# Designing a minibinder against elongation factor Ts

The target was elongation factor Ts from an unclassified Chloroflexota bacterium, possibly a single domain of it.

Target sequence: MQTSPETTHGHIELYSHANGRIGVMVEINTETEEGAASDAFRKFAHEIALQVTAADLRFVSDADLTCGVLSGLSAETAETARAAGKPQAIIDKIVEGTLEKFKNQNVLLRQPYIRDESITVAQLQQQAVARIGENIVIRRFLRWEIVPQEC

Starting binder: NDDNEQLIEELEKLVKEVMKIFSEFLLEYLDEEEREIYRERLYRRFRKMVKEVKENDDEVGNADTKGEIYKLLQQYMLYVLILHEEKQKKKS

Predicted starting complex, target first:
Amino acid sequence: MQTSPETTHGHIELYSHANGRIGVMVEINTETEEGAASDAFRKFAHEIALQVTAADLRFVSDADLTCGVLSGLSAETAETARAAGKPQAIIDKIVEGTLEKFKNQNVLLRQPYIRDESITVAQLQQQAVARIGENIVIRRFLRWEIVPQEC
Amino acid sequence: NDDNEQLIEELEKLVKEVMKIFSEFLLEYLDEEEREIYRERLYRRFRKMVKEVKENDDEVGNADTKGEIYKLLQQYMLYVLILHEEKQKKKS
Repeated sequence: MQTSPETTHGHIELYSHANGRIGVMVEINTETEEGAASDAFRKFAHEIALQVTAADLRFVSDADLTCGVLSGLSAETAETARAAGKPQAIIDKIVEGTLEKFKNQNVLLRQPYIRDESITVAQLQQQAVARIGENIVIRRFLRWEIVPQEC
Repeated sequence: NDDNEQLIEELEKLVKEVMKIFSEFLLEYLDEEEREIYRERLYRRFRKMVKEVKENDDEVGNADTKGEIYKLLQQYMLYVLILHEEKQKKKS
């Protein structure tokens, strides 16, 4: 039985911007230790770190969106539209558009690539898979930014 | 409707002002060829946003478009700063 190759090796890419005002950590996995050490894989990991630095994102992929998040946003959007007196057919369209906008704003793989907006980060990942010859999974990321403390 | 047409007019004025700000910002960081690329990318994104407002007469859905324009300006300024910093690191 052929399944997707497991990505049991990886790299944690660190990136710091603006003299340490923004810090980013990205875990990216691939199939072999040799793949994870390769120049092509490390360059891809660096580009992902730049992308995460540039945008305050919440999810790697659509698959990471939980039913709770989507249903909550749907319900809030529908209630607002209902309170405004919209007919149900219009409410459904408003909800659909709001969910799509939320995904486009918060999902890493949907982002236009920072260096070449003609492709998405998902397409950049596909290019890296082809170049390396191994499956690649962007597993998770973290972005911290120094902001004024609230009292 | 008239409220949506007023919003569109305000958005077009805002886009002009924001593009002027962005163009002045780019002078410090990018050469002429790069500035034109980034100016066109951001302008295209703004035109798409305004087009969506024109095609969608949904006041509730359009309410935060001005905020989105400012957020997108800030995001593109950050893109430029990140890529400029990357060039400086490679030179050293």

All the structures and binding effects you will meet here came from computation, not from experiment.

## p.Arg41Lys/p.Val60Thr/p.Leu83Glu

This variant underperformed the starting design in silico. In the binder's second helix, Arg41 had hydrogen-bonded to the backbone of target Arg115 and rested against target Glu117. Lysine kept the charge but only grazed that loop, so charge alone seemed insufficient. In the third helix, Glu83 traded packing on target Ile114 and Arg115 for a salt bridge to the latter, while binder Thr60 stayed peripheral.

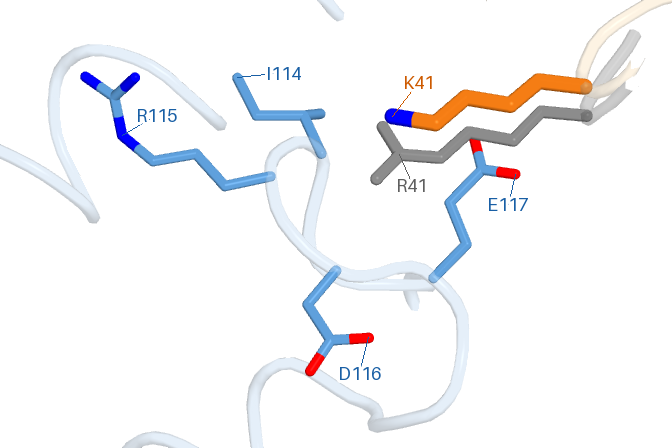
Binder p.Arg41Lys beside target Ile114, Arg115, Asp116 and Glu117, with the old side chain gray, the new one orange and target residues blue. In every panel, a dashed line is a polar contact in that particular model; a bond that most other predictions lack is treated as absent in the text.

## p.Tyr76Arg/p.Tyr79His/p.Leu83Phe

Predicted affinity was lower than at the start. All three mutations lay in the binder's third helix. Arg76 replaced a hydrogen bond to target Glu117 with a salt bridge, and Phe83 kept leucine's partners. His79, smaller and more polar than tyrosine, held target Ile114 but lost Ala54, perhaps leaving that nonpolar patch poorly covered.

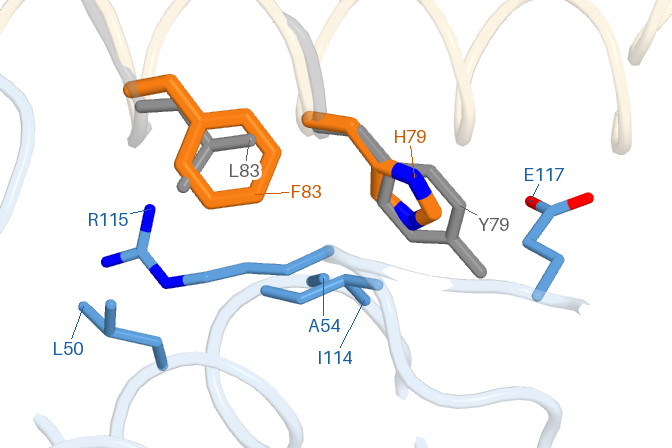
Binder p.Tyr79His/p.Leu83Phe near target Leu50, Ala54, Ile114, Arg115 and Glu117.

## p.Asp58Glu/p.Gln75Arg/p.Glu86Gln

Again the modelled interaction got weaker, so the starting design remained the current lead. Glu58, in a binder loop, gained a salt bridge to target Lys86, and binder Arg75 settled against target Ala55. Binder Gln86 preserved the hydrogen bonds to target Tyr15 and His46, but gave up its charge and its packing on Tyr15. That may have mattered, though the contacts offered no clear explanation.

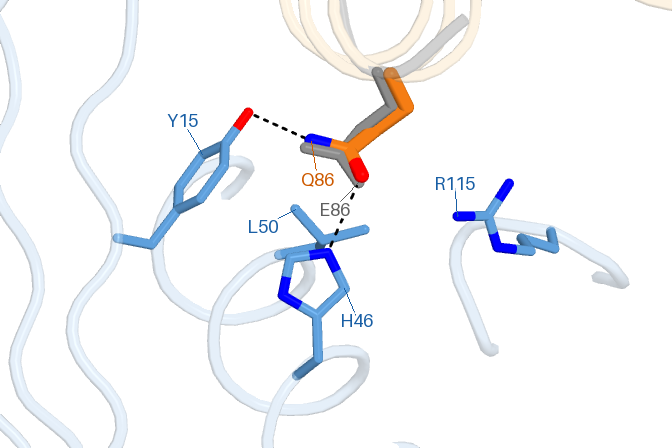
Binder p.Glu86Gln with target Tyr15, His46, Leu50 and Arg115.

## p.Arg41Gln/p.Gly61Leu/p.Tyr79Phe

This variant outperformed the start in silico and became the current lead. The amide of binder Gln41, able to donate and accept hydrogen bonds, engaged the target backbone at Ile114 and Glu117. Early in the third helix, Leu61 supplied a side chain where glycine had none, covering target Gly97 while its backbone bonded to target Lys101. Phe79, lacking tyrosine's hydroxyl, kept target Ala54 and Ile114 and added Arg115.

Meanwhile, binder Arg44 took over target Glu117 from binder Tyr76, forming a salt bridge. We carried all three mutations forward without knowing their separate contributions.

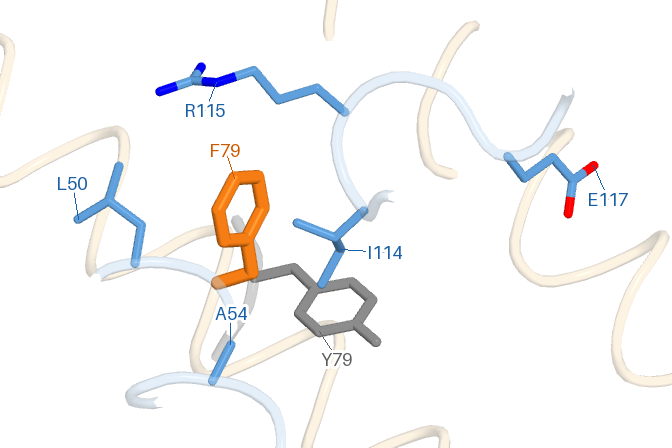
Binder p.Tyr79Phe among target Leu50, Ala54, Ile114, Arg115 and Glu117.

## p.Tyr38Phe/p.Leu61Lys/p.Glu68Asn

Predicted affinity fell far below that of the current lead. Binder Lys61 lost leucine's hold on target Gly97 and brought a positive charge near target Lys101. Binder Asn68, shorter than glutamate and neutral, lost both the salt bridge to that lysine and a hydrogen bond to target Gln105. Together they probably loosened the grip on this target helix. Binder position 38 was marginal with either ring.

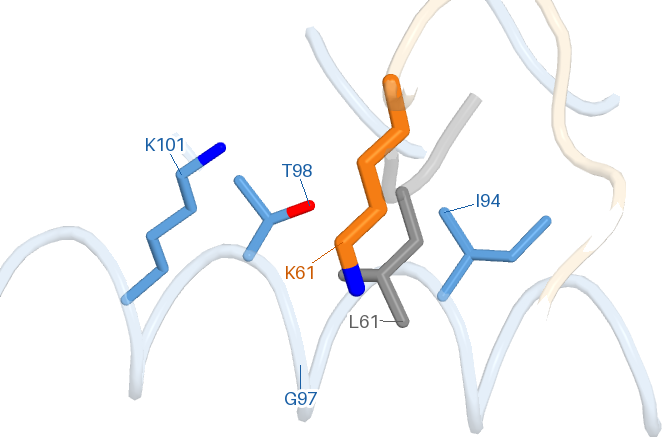
Binder p.Leu61Lys facing target Ile94, Gly97, Thr98 and Lys101.

## p.Arg44Tyr/p.Leu78Ala/p.Glu86Leu

This variant underperformed badly in silico, and its position on the target was uncertain, so we can only consider what was removed. Binder Arg44 had paired with target Glu117, Leu78 had nestled against target Ile22 and Ala54, and Glu86 had hydrogen-bonded to target Tyr15 and His46. Losing a charge, hydrophobic bulk or a polar anchor could each have contributed.

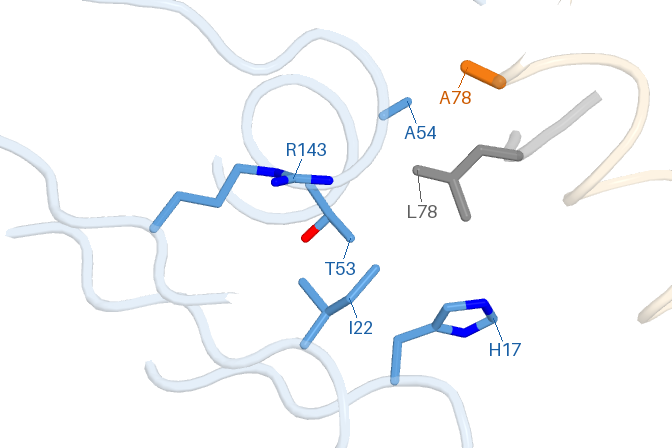
Binder p.Leu78Ala, laid onto the earlier design's pose, near target His17, Ile22, Thr53, Ala54 and Arg143.

## p.Gln41Asn/p.Arg45Ile/p.Glu86Thr

The modelled interaction weakened. The shorter amide of binder Asn41 bonded to the target backbone at Arg115 instead of Ile114 and Glu117. Binder Ile45 kept target Pro112 and added Glu117. The clearest loss was at binder position 86, where threonine, presumably too short, no longer hydrogen-bonded to target Tyr15 or His46.

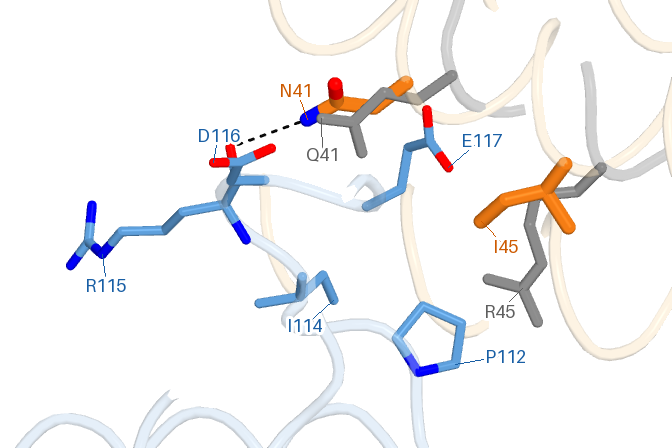
Binder p.Gln41Asn/p.Arg45Ile along target Pro112, Ile114, Arg115, Asp116 and Glu117.

## p.Asp58Glu/p.Glu59Pro/p.Phe79Leu

Here too, predicted affinity was lower. In the binder loop, Glu58 kept the salt bridge to target Lys86, but Pro59 removed the neighbouring one. Binder Leu79 retained only target Ile114, whereas phenylalanine had also reached Ala54 and Arg115. As with histidine earlier, a smaller side chain seemed unable to span this patch.

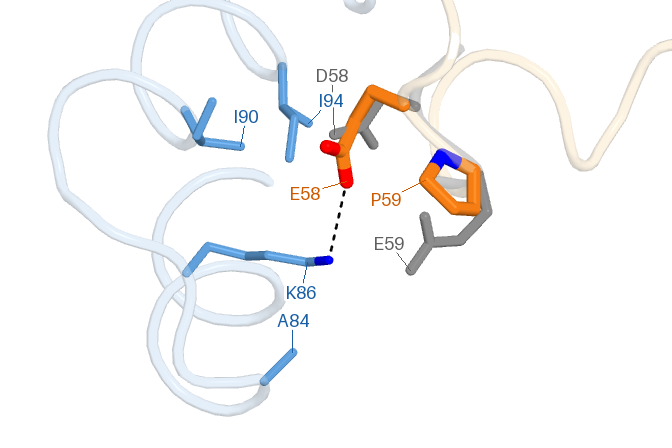
Binder p.Asp58Glu/p.Glu59Pro near target Ala84, Lys86, Ile90 and Ile94.

## p.Leu61Phe/p.Gln75Asn/p.Glu85Lys

The modelled interaction became much weaker. Binder Phe61 kept leucine's contacts and added packing on target Lys101, while Asn75 shifted from target Ala55 to Ala54. Our likeliest suspect was the charge reversal late in the third helix. Glu85 had hydrogen-bonded to target Tyr15, His17 and the Ala18 backbone. Lysine cannot accept such bonds, and it merely brushed His17.

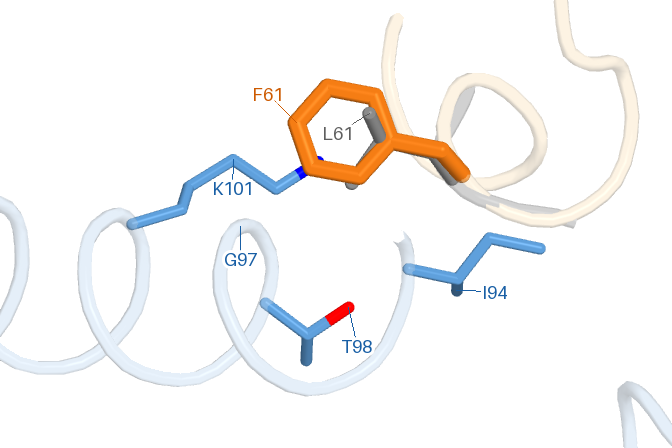
Binder p.Leu61Phe against target Ile94, Gly97, Thr98 and Lys101.

## p.Asn56Leu/p.Leu81Arg/p.Leu83Glu

This variant fell far short of the current lead in silico. Binder position 56 stayed off the target, and Arg81 and Glu83 lost the leucines' faint contacts with target His17 and Arg115. Binder Asp58 also lost its salt bridge to target Lys86. These changes hardly explained so large a drop, though replacing helical leucines with charges may have disturbed the binder's own packing.

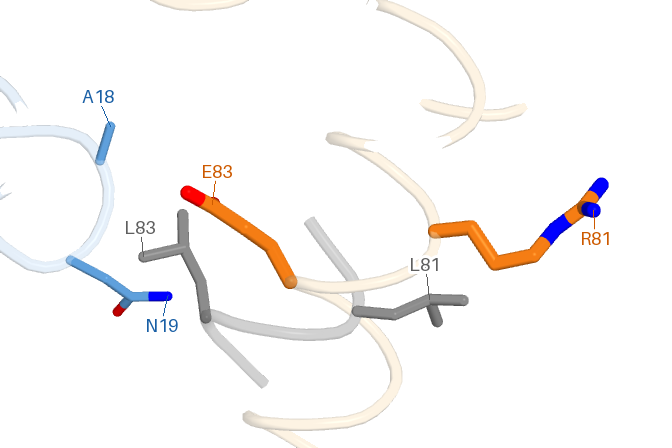
Binder p.Leu83Glu/p.Leu81Arg, with the old binder laid onto the new pose, shown with target Ala18 and Asn19.

## p.Gln41Glu/p.Asp64Glu/p.Tyr76Glu

Predicted affinity dropped sharply. Binder Gln41 had bonded to the target backbone, and Tyr76 had leaned on target Ile114. As glutamates, both lost those contacts and placed negative charge close to target Glu117, making repulsion a natural explanation. Binder position 64 had no lasting contact before or after.

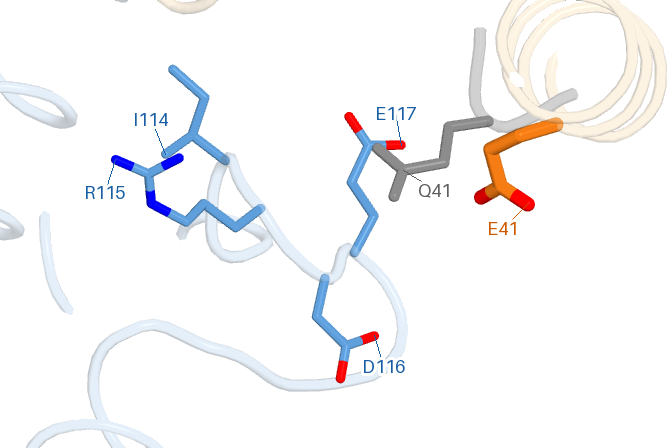
Binder p.Gln41Glu beside target Ile114, Arg115, Asp116 and Glu117.

## p.Leu81Ile/p.Glu86Tyr/p.Lys89Leu

In silico, this variant underperformed by a wide margin and could not be placed reliably. Binder Leu81 and Lys89 had only skimmed the target strand from Tyr15 to His17. Binder Glu86 had made hydrogen bonds to target Tyr15 and His46, so exchanging its carboxylate for a bulky ring was a plausible, unproven cause.

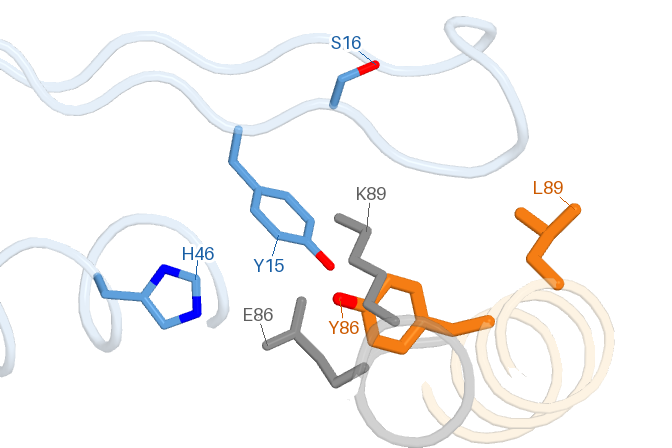
Binder p.Glu86Tyr/p.Lys89Leu, laid onto the earlier design's pose, near target Tyr15, Ser16 and His46.

## p.Val60Ile/p.Lys71Arg/p.Ser92Gln

The modelled interaction got stronger, and this variant became the current lead with all three mutations. In the binder loop, Val60 had rested on target Ile94. Isoleucine, one carbon larger, also reached target Thr80, Ala81 and Lys86, and neighbouring binder Leu61 now packed against target Lys101. Binder Arg71 only grazed target Gln105, and Gln92 made no lasting contact. Better hydrophobic filling was therefore the likeliest reason, although Ile60 was never tested alone.

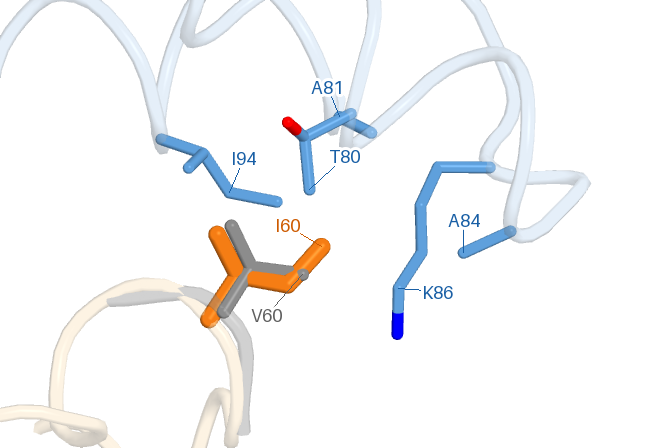
Binder p.Val60Ile among target Thr80, Ala81, Ala84, Lys86 and Ile94.

## p.Glu59Asp/p.Gln75Met/p.Glu85Trp

Against the new lead, predicted affinity was far lower, and no dependable binding arrangement emerged. Binder Glu59 had paired with target Lys86, and Gln75 had lain across target Ala54, Ala55 and Ile114. Tryptophan at binder position 85 was the most drastic change, since it could hardly reproduce glutamate's hydrogen bonds to target His17 and Ala18, but its role remained a guess.

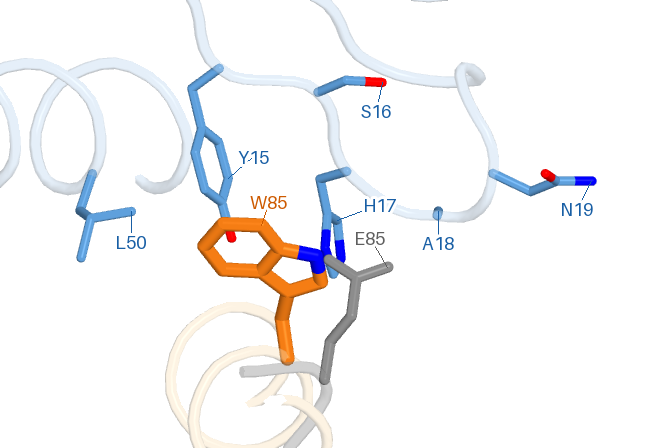
Binder p.Glu85Trp, laid onto the earlier design's pose, near target Tyr15, Ser16, His17, Ala18, Asn19 and Leu50.

## p.Gln41Met/p.Asp58Glu/p.Glu85Gln

This variant underperformed in silico. Binder Met41 still lay against the target loop but lost glutamine's bonds to the backbone of Arg115 and Glu117. Binder Glu58 let go of target Lys86 and Ile94. Binder Gln85 actually added hydrogen bonds to target Tyr15 and Ser16, so the cost may well have arisen at the other two positions.

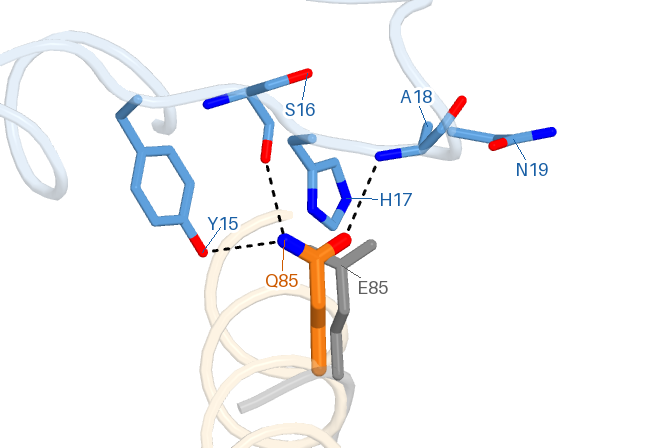
Binder p.Glu85Gln beside target Tyr15, Ser16, His17, Ala18 and Asn19.

## p.Asp58Met/p.Leu83Glu/p.Glu85Thr

Once more the modelled interaction was weaker. Binder Met58 lost target Lys86 and Ile94, and the neighbouring Glu59 salt bridge vanished too. Binder Thr85 seemed too short to keep the bonds to target His17 and Ala18. A new salt bridge from binder Glu83 to target Arg115 apparently could not compensate.

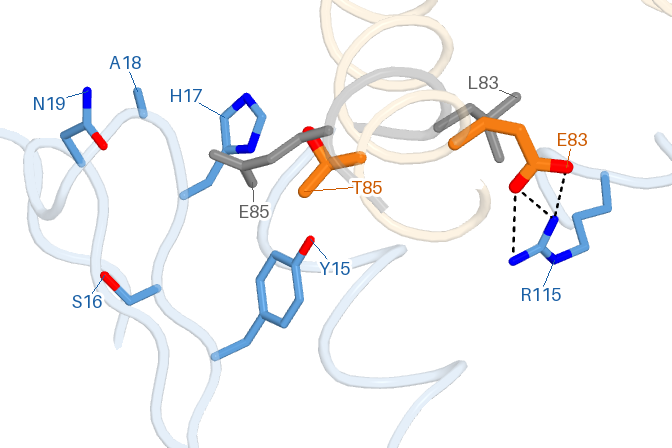
Binder p.Glu85Thr/p.Leu83Glu with target Tyr15, Ser16, His17, Ala18, Asn19 and Arg115.

## p.Ile37His/p.Gln75Ala/p.Leu81Gly

Predicted affinity was essentially unchanged, and we kept the current lead. Binder Ala75 surrendered most of glutamine's packing on target Ala54, Ala55 and Ile114, while binder His37 gained a hydrogen bond to the backbone of target Arg115. Binder position 81 remained marginal. Either the changes cancelled, or these positions mattered little.

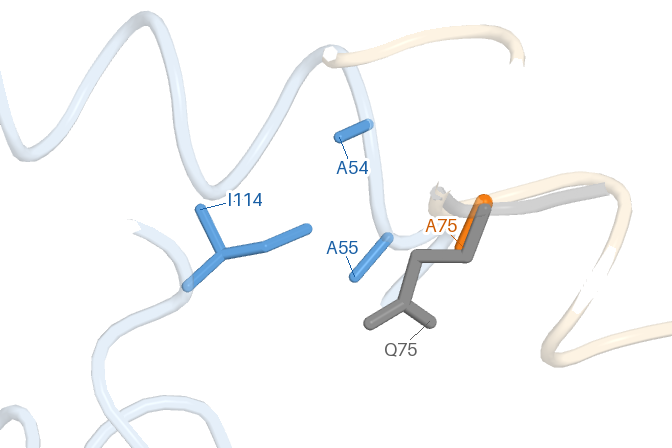
Binder p.Gln75Ala facing target Ala54, Ala55 and Ile114.

## The resulting design

The best design overall carried p.Arg41Gln/p.Val60Ile/p.Gly61Leu/p.Lys71Arg/p.Tyr79Phe/p.Ser92Gln. It far outperformed the start in silico, with a confidently predicted interface.

Final binder: NDDNEQLIEELEKLVKEVMKIFSEFLLEYLDEEEREIYREQLYRRFRKMVKEVKENDDEILNADTKGEIYRLLQQYMLFVLILHEEKQKKKQ

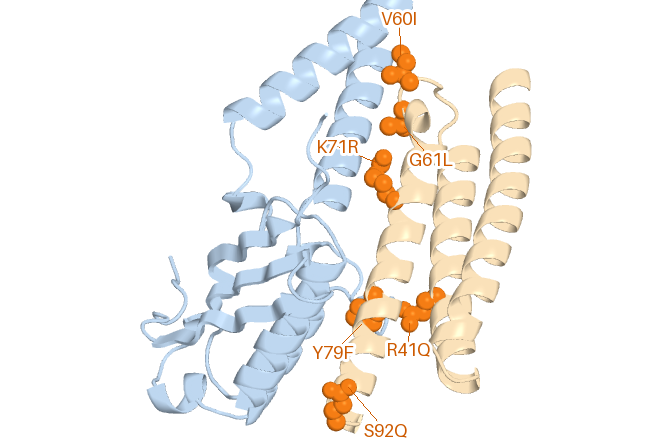
The whole final complex, with the target pale blue, the binder pale orange and side chains that differ from the start as orange spheres.

So what did this target want? Remember that mutations always came in groups. The predictions favored a hydrophobic face on the binder's third helix, with Leu78 and Ile82 against target Ile22, Leu50 and Ala54, and a ring as large as Phe79 spanning target Ala54 and Ile114. They also favored nonpolar bulk at binder Ile60 and Leu61, against the target surface running from Thr80 to Lys101.

Around those patches, they favored matched polar partners: binder Gln41 for the target backbone around Arg115, binder Arg44 for target Glu117, binder Asp58 and Glu59 for target Lys86, and binder Glu68 for target Lys101. Binder Glu85 and Glu86 supplied hydrogen bonds to target His17 and His46, and every variant replacing either did worse.

The predictions argued against acids near target Glu117, a positive charge at binder position 61 or 85, glutamate at binder position 83, and short or bulky replacements for binder Glu85 and Glu86.